# A nanobody against a bacterial YdhG-like domain protein: design review

## The target and its site

The target is a YdhG-like domain-containing protein from bacteria, and the chain used here may be only one domain of it. The binder is a nanobody, a single antibody domain that meets its target mainly through three loops, CDR1, CDR2 and CDR3. Residues in both proteins are numbered sequentially along the chains shown, not by an antibody scheme.

Target sequence: MSDVKTKKNNQSPLDFINTVAHTTRKEDSLYLLELMETVTGKKPVMWGDSIVGYDEYEMVYASGRKAHWPMVGFSPRKQNLSIYIMPGFSIIDDLLPVLGKHKTSKACLYINKLADVDLDILKQIIERAITYMRAKY

Starting binder sequence: QVQLVESGGGLVRPGGSLRLSCAASGSISSFYYMGWYRQAPGKQRELVARIYRYGVTDYADSVKGRFTISRDNAKNAVYLQMNSLKPEDTAVYYCNAVLDYTGTNEYWGQGTQVTVSS

Predicted structure:
């Protein structure tokens, strides 16, 4: 349970984004807030200190332990935007080469700024992720 | 406190076009989103299109490729360009504005009739 602190709470996602000092990252976060709402049809909710999440699923580990996670979400970080693609990257292998500048690690897609990427491709990535998660859970 | 006034409705033949306008009494650049809903007789009101403060747009599947929402902050107005109109688009169209991301502070216009008929 390395991420035990990541739980839903009542903090305002907008208030959190307004604390982001980097002007471009704040503006991009406001765009992502809207984009993920339109794609998911859900209102944003804070998870832990820094994750803006949409929808929710329950994961049952081999140990029998249960945890709750957002189906998709993002976090403005000091160096980049982290975008959470819970299904992993195999479902978007055809989209990553045409997205623009990014890095990937585990379930995270890292983007420095939205101007570096094709926003329609990013929207499609988020759409595939939420569609997959809703079909599975 | 916020007033929304629709215009541009009317009678048009199938395949025709109309442009709806919604003028707001407050600065629309500060709203979370503005958009258009429609209600046909005997049906529930449904989203047609909306445009968010930072530029994201959202369309009902039934109007994608035919309708375009746009915003003009200088004129304090939102527009719905409706092309390739079908009889199924016949409804009262309502302008809607939502002031904040929580969705609790919303305003509605009086509606404008759009009729698509031979």
């Amino acid at each position: 349970m390395s991420d035990v602190k990541t739980k839903k709470n009542n903090q305002s996602p907008l208030d959190f984004i307004n604390t982001v000092a980097h002007t471009t990252r704040k503006e991009d976060s406001l765009y992502l807030l809207e984009l993920m709402e339109t794609v998911t049809g859900k209102k944003p909710v804070m998870w832990g200190d820094s994750i803006v999440g949409y929808d929710e699923y329950e994961m049952v580990y081999a140990s029998g332990r249960k945890a709750h996670w957002p189906m998709v979400g993002f976090s403005p970080r000091k160096q980049n935007l982290s975008i959470y693609i819970m299904p992993g990257f195999s479902i978007i292998d055809d989209l990553l080469p045409v997205l623009g500048k990014h890095k990937t690690s585990k379930a995270c897609l890292y983007i420095n700024k939205l101007a570096d990427v094709d926003l329609d491709i990013l929207k499609q990535i988020i759409e595939r992720a939420i569609t997959y998660m809703r079909a599975k859970y | 406190q916020v007033q929304l006034v629709e215009s541009g409705g009317g009678l048009v033949r199938p395949g025709g076009s109309l442009r709806l306008s919604c003028a707001a009494s407050g600065s629309i650049s500060s709203f979370y989103y503005m958009g258009w809903y429609r209600q046909a007789p005997g049906k529930q009101r449904e989203l047609v299109a909306r445009i968010y403060r930072y530029g994201v747009t959202d369309y009902a599947d039934s109007v994608k490729g035919r309708f375009t929402i746009s915003r003009d902050n200088a004129k304090n107005a939102v527009y719905l360009q409706m092309n390739s109109l079908k009889p199924e688009d016949t409804a009262v169209y309502y302008c809607n504005a939502v002031l904040d991301y929580t969705g609790t502070n919303e305003y509605w216009g009086q509606g404008t009739q759009v009729t698509v008929s031979s």

The structures and the binding outcomes below are all computed: each verdict rests on how an interface looks in a predicted structure, and nothing was measured in a laboratory.

The site is largely helical. Its main surface runs from the target's Leu30 to Thr38 and mixes greasy residues (Leu30, Leu33, Leu35) with acidic ones (Glu34, Glu37). Beside it lies a second patch made of Ser12, Pro13, Leu14, Lys43 and Pro44. In the starting model, CDR2 of the binder covers the helix, Tyr32 of CDR1 reaches Glu37, and Tyr101 of CDR3 sits on the second patch.

Each round made one or two changes to the template, meaning the best design so far. A change was carried forward only if the prediction improved.

## CDR2 over the Leu30 to Thr38 helix

The first round changed tyrosine 54 to glycine and threonine 102 to glycine. Recognition of the target was predicted to be poorer than in the template, so the starting design stayed. In CDR2, the binder's Tyr54 had rested on the target's Leu30 and Glu34, with its backbone hydrogen-bonded to Glu34. Thr102, in CDR3, had no steady contact. Neither glycine was placed reliably in the model. Losing the large tyrosine side chain is a plausible reason for the decline, but the two changes were not separated.

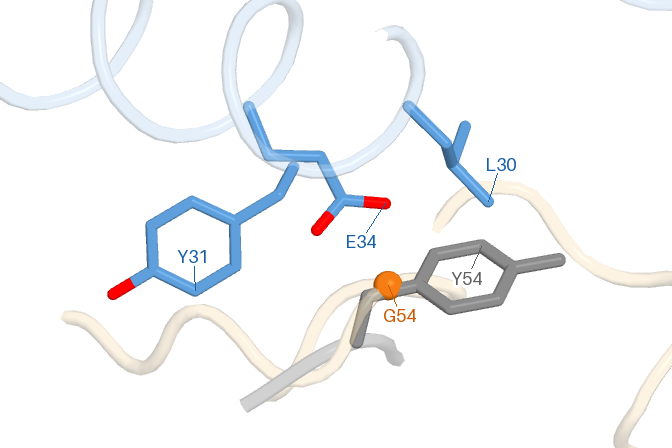
Close-up of tyrosine 54 to glycine, with the old side chain in gray, the new residue in orange and the target's Leu30, Tyr31 and Glu34 in blue. In every panel, a dashed line is a polar contact in that particular model; the text counts only contacts that most of the models share.

The next round changed tyrosine 52 to tryptophan, also in CDR2. Binding of the target after this change was predicted to improve, and tryptophan 52 joined the template. Tyr52 had lain against the target's Glu34, Glu37 and Thr38 and hydrogen-bonded to Glu37. Trp52 kept all three neighbors but gave up that hydrogen bond, while the binder's Tyr32 lost its packing against Glu37. The inference is that a broad aromatic ring matters more here than the tyrosine hydroxyl.

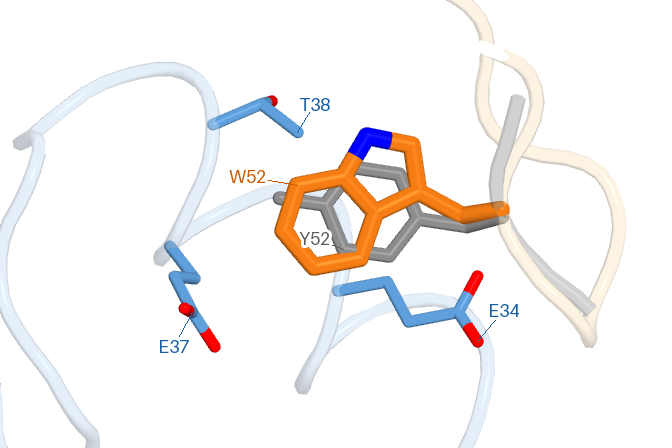
Close-up of tyrosine 52 to tryptophan beside the target's Glu34, Glu37 and Thr38.

Two CDR2 changes followed together: arginine 53 to leucine and threonine 57 to isoleucine. The pair was flagged as probably tighter than the template, and both were carried forward. Position 53 holds the target's Glu34 through its backbone, and it did so with either side chain. Thr57 had only grazed the target's Lys123, and Ile57 made no steady contact. Around them, the binder's Arg50 gained a hydrogen bond to Thr38, and the backbones of Gly55 and Val56 gained hydrogen bonds to Glu34. Those extra bonds may account for the predicted gain, though which change brought them is unknown.

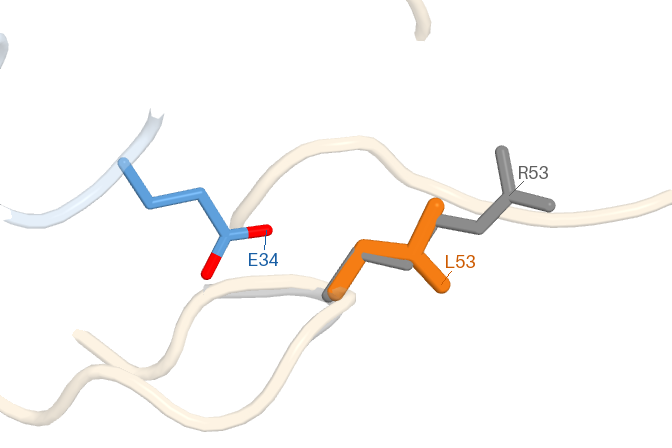
Close-up of arginine 53 to leucine beside the target's Glu34.

Attention then returned to position 54, with tyrosine 54 to arginine. This variant showed reduced predicted binding to the target, and the template kept its tyrosine. Arg54 formed a salt bridge with the target's Glu27, touched Leu30, Tyr31 and Glu34, and kept the backbone hydrogen bond to Glu34. Elsewhere, Val56 gained packing on Thr38 and Tyr101 gained packing on Leu33. Against this, three hydrogen bonds disappeared: Tyr32 to Glu37, Arg50 to Thr38, and the backbone of Leu53 to Glu34. The likely reading is that the new charge pair did not repay those losses.

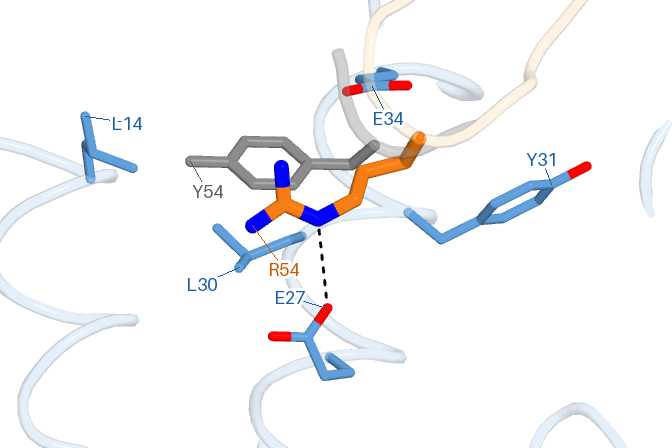
Close-up of tyrosine 54 to arginine beside the target's Leu14, Glu27, Leu30, Tyr31 and Glu34.

## CDR1 and its CDR2 neighbors

One round paired tyrosine 33 to serine, in CDR1, with tryptophan 52 to phenylalanine, in CDR2. The double variant was predicted to grip the target more tightly, so serine 33 and phenylalanine 52 entered the template. Position 33 had no steady contact before or after. Phe52 stayed against the target's Glu34 and Thr38 but no longer packed on Glu37, and hydrogen bonds to Thr38 from the binder's Arg50 and Asp58 were lost. The contacts therefore do not explain the gain, and the credit cannot be divided between the two changes.

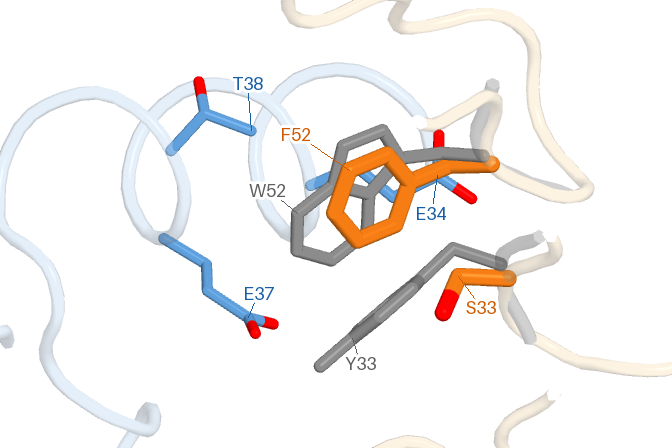
Close-up of tryptophan 52 to phenylalanine and tyrosine 33 to serine, with the target's Glu34, Glu37 and Thr38.

The following round made two asparagines in CDR2: tyrosine 54 to asparagine and aspartate 58 to asparagine. Following these changes, the complex with the target was predicted to be far less stable, and the template stood. Tyr54 had covered Leu30 and Glu34, and Asp58 had rested on Thr38. In the variant the binder sat differently on the target. The side chain of Asn54 hydrogen-bonded to the backbone of the target's Asp94, while Asn58 had no steady contact. A small polar side chain probably cannot replace tyrosine's broad surface at position 54, though the share owed to position 58 is unknown.

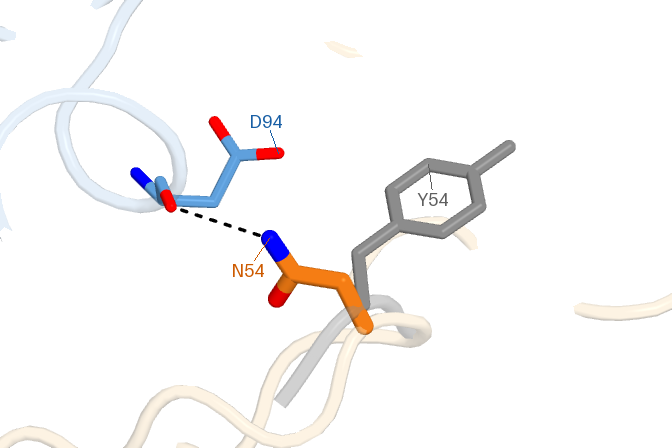
Close-up of tyrosine 54 to asparagine near the target's Asp94, with the old binder laid onto the new pose.

Next came tyrosine 32 to proline in CDR1 with tyrosine 54 to phenylalanine in CDR2. Recognition of the target was predicted to be much poorer than in the template, which was kept. Tyr32 had packed on the target's Glu34 and hydrogen-bonded to Glu37, while Tyr54 had its usual place on Leu30 and Glu34. The model gave no dependable position for either replacement. Proline cannot supply the tyrosine hydroxyl that reached Glu37, which may be part of the cause. Phenylalanine 54 was not tested alone, so its own effect remains open.

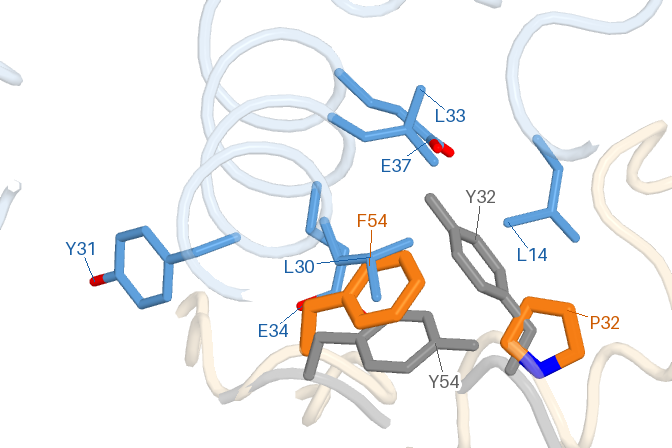
Close-up of tyrosine 54 to phenylalanine and tyrosine 32 to proline, laid onto the earlier design's pose, with the target's Leu14, Leu30, Tyr31, Leu33, Glu34 and Glu37.

## Val56 and the CDR3 tyrosine

This round trimmed two side chains: valine 56 to alanine in CDR2 and tyrosine 101 to glycine in CDR3. Binding of the target after both changes was predicted to deteriorate sharply, and neither was kept. Val56 had nestled among the target's Tyr31, Glu34 and Leu35, with a backbone hydrogen bond to Glu34. Tyr101 had covered Pro13, Leu14 and Pro44, hydrogen-bonded to Ser12 through its side chain, and bonded to Lys43 through its backbone. Neither new residue was placed with confidence. Lost nonpolar and aromatic surface is the probable cause, but the pair does not show which position cost more.

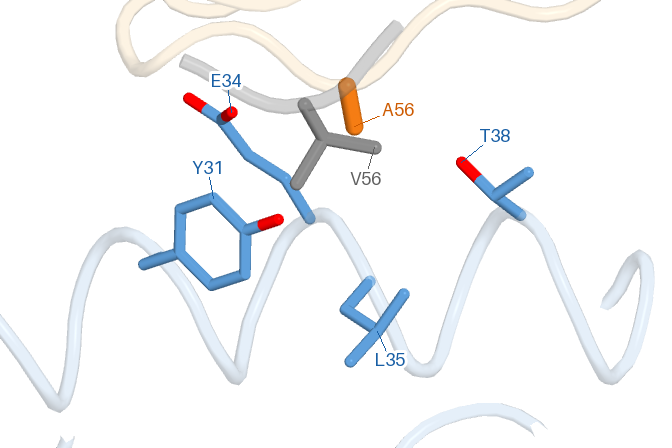
Close-up of valine 56 to alanine beside the target's Tyr31, Glu34, Leu35 and Thr38.

The same positions were then given larger replacements: valine 56 to methionine and tyrosine 101 to valine. The pair was flagged as probably looser than the template, which again stood. Met56 reproduced every contact of Val56. Val101 still touched Pro13, Leu14 and Pro44 and added Leu33, but the hydrogen bonds to Ser12 and Lys43 were gone. Leu53 also lost its backbone bond to Glu34, and the binder's Arg50 came near Lys43, a like charge. Valine has no hydroxyl to offer Ser12, which is a reasonable partial explanation, although methionine 56 was never isolated.

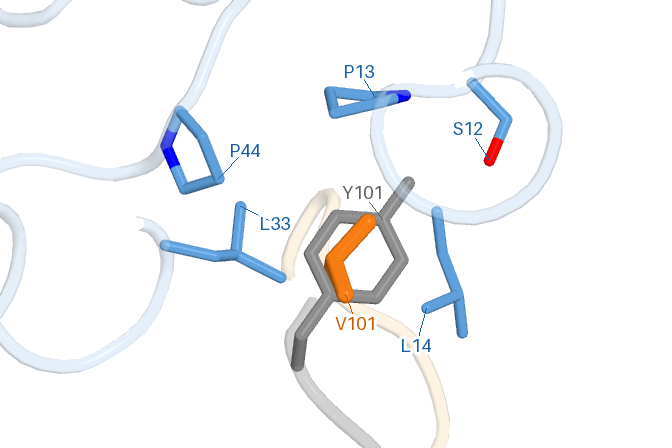
Close-up of tyrosine 101 to valine beside the target's Ser12, Pro13, Leu14, Leu33 and Pro44.

## The edges of CDR2

Leucine 53 to lysine was tried alone. This variant showed essentially unchanged predicted binding to the target, and the template kept leucine. The backbone of residue 53 hydrogen-bonded to the target's Glu34 in both forms. Since that contact does not depend on the side chain, the position probably tolerates quite different chemistry.

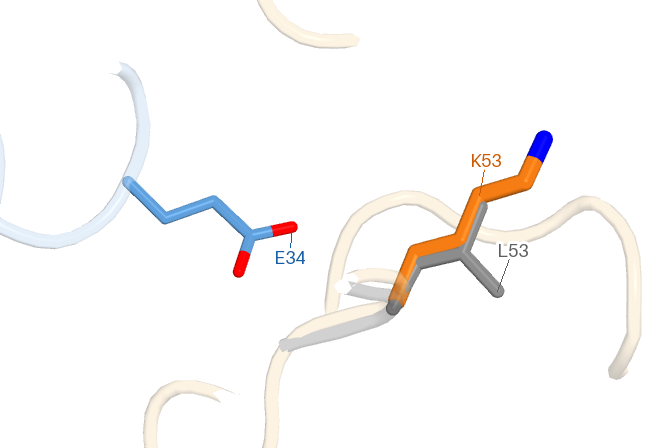
Close-up of leucine 53 to lysine beside the target's Glu34.

Aspartate 58 to threonine was also tried alone. This form of the binder was predicted to grip the target less tightly, so aspartate stayed. Asp58 lies against the target's Thr38, and Thr58 did the same. The contacts give no reason for the decline; they show only that keeping this neighbor was not enough.

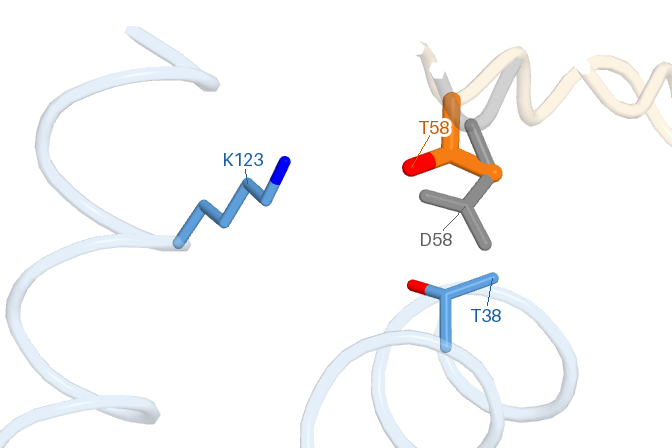
Close-up of aspartate 58 to threonine beside the target's Thr38 and Lys123.

## CDR3 beside Lys43

In CDR3, glycine 103 was changed to aspartate. Following this change, the complex with the target was predicted to be far less stable, and glycine was retained. Gly103 had only brushed the target's Lys43. An acid near a lysine might look promising, yet Asp103 made no steady contact with it. The side chain of the binder's Tyr101 did gain a hydrogen bond to the backbone of Leu14. Nothing in the contacts accounts for so large a drop.

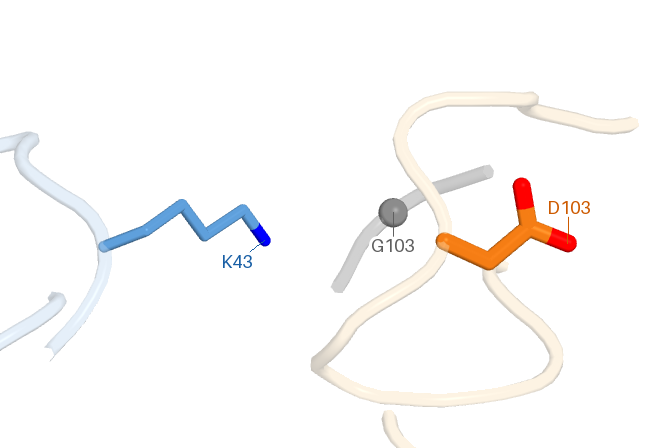
Close-up of glycine 103 to aspartate beside the target's Lys43.

Another round joined tyrosine 54 to valine, in CDR2, with threonine 102 to aspartate, in CDR3. Recognition of the target was predicted to be much poorer than in the template, which was unchanged. Val54 still met Leu30 and Glu34, added Tyr31, and kept its backbone bond to Glu34. Residue 102 skimmed Lys43 before and after. Phe52 gained packing on Glu37, and Tyr101 on Ser12. However, the backbone bonds from Gly55 and Val56 to Glu34, and from Tyr101 to Lys43, were lost. Those losses may explain the decline, but they cannot be assigned to one change.

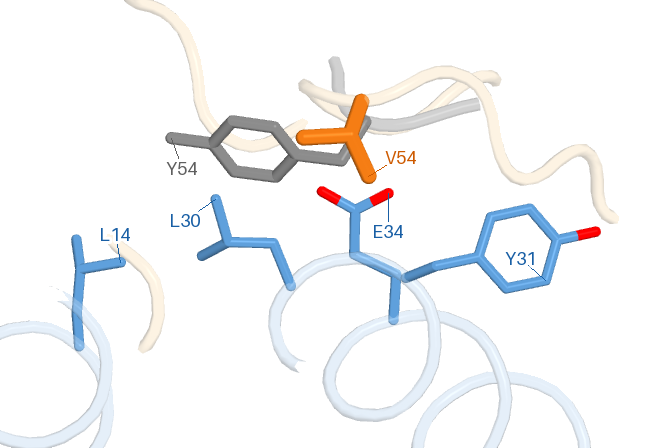
Close-up of tyrosine 54 to valine beside the target's Leu14, Leu30, Tyr31 and Glu34.

## The acidic stretch at Glu34 and Glu37

Two CDR2 changes came next: phenylalanine 52 to glutamate and aspartate 58 to threonine. Binding of the target after this pair was predicted to deteriorate greatly, and the template held. Phe52 had lain on the target's Glu34 and Thr38, and Asp58 on Thr38. Neither replacement had a trustworthy position in the model. Threonine 58 alone had brought a plain decline, whereas the pair brought a large one. Glutamate 52 therefore probably added harm, plausibly because it placed a negative charge near Glu34 and Glu37.

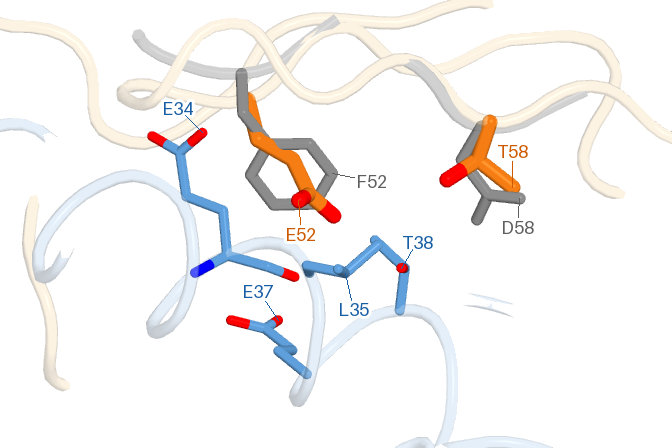
Close-up of phenylalanine 52 to glutamate and aspartate 58 to threonine, laid onto the earlier design's pose, with the target's Glu34, Leu35, Glu37 and Thr38.

A further round combined tyrosine 32 to phenylalanine in CDR1 with arginine 50 to glutamate in CDR2. The double variant was flagged as probably much looser than the template, and neither change was kept. Tyr32 had packed on Glu34 and hydrogen-bonded to Glu37, while Arg50 had lightly touched Glu37 and Thr38. The variant settled in a different pose. There, Phe32 lay among the target's Met59, Trp69 and Met86, and Glu50 hydrogen-bonded to Tyr61 and formed a salt bridge with Arg65. Reversing the charge at position 50, close to Glu37, may have disfavored the original site, but phenylalanine 32 could have contributed too.

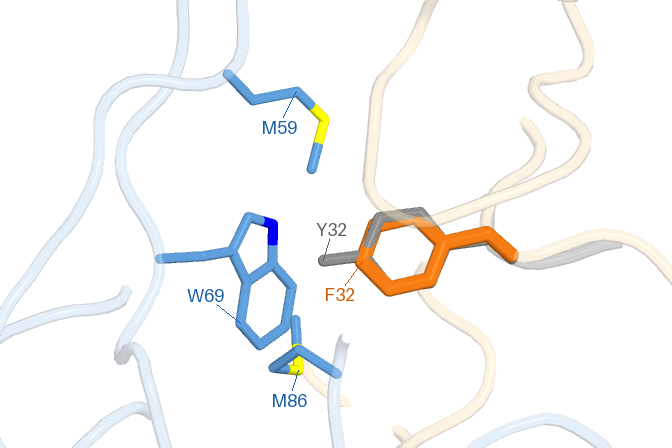
Close-up of tyrosine 32 to phenylalanine near the target's Met59, Trp69 and Met86, with the old binder laid onto the new pose.

## The best design and what this target wants

The best design overall carries serine 33, phenylalanine 52, leucine 53 and isoleucine 57. It is predicted to bind far better than the starting design.

Final binder sequence: QVQLVESGGGLVRPGGSLRLSCAASGSISSFYSMGWYRQAPGKQRELVARIFLYGVIDYADSVKGRFTISRDNAKNAVYLQMNSLKPEDTAVYYCNAVLDYTGTNEYWGQGTQVTVSS

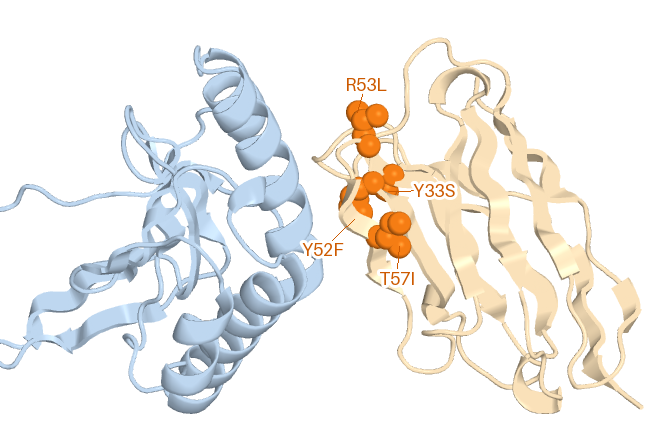
The whole final complex, with the target in pale blue, the binder in pale orange, and the side chains that differ from the start shown as orange spheres.

The predictions favor a binder that lays CDR2 along the target's Leu30 to Thr38 helix and anchors CDR3 on the patch around Pro13 and Pro44.

Position 52 wants an aromatic side chain over Glu34 and Thr38. Tryptophan improved on tyrosine, and phenylalanine improved further when it arrived with serine 33. Glutamate is best avoided there, though it was tested only with threonine 58. Position 54 favors tyrosine over Leu30 and Glu34. Arginine alone was worse, and glycine, asparagine, phenylalanine and valine all appeared in pairs that declined.

Tyrosine also looks valuable at 32, for Glu37, and at 101, for Ser12, Pro13, Leu14 and Pro44, but every test of those two positions included a second change. Valine 56 fits well against Tyr31, Glu34 and Leu35, and neither alanine nor methionine has been judged there alone.

Aspartate is favored over threonine at 58, for reasons the contacts do not reveal. Position 53 is permissive: leucine and lysine were predicted to be equivalent, leaving it free for other needs. In CDR3, glycine 103 is best left alone, since an acid there was strongly disfavored despite Lys43 nearby.

More broadly, the predictions advise against adding negative charge to the binder where it faces Glu34 and Glu37. They also caution against judging a change by one new contact: the salt bridge from arginine 54 came with a worse outcome, and phenylalanine 52 came with a better one despite fewer contacts.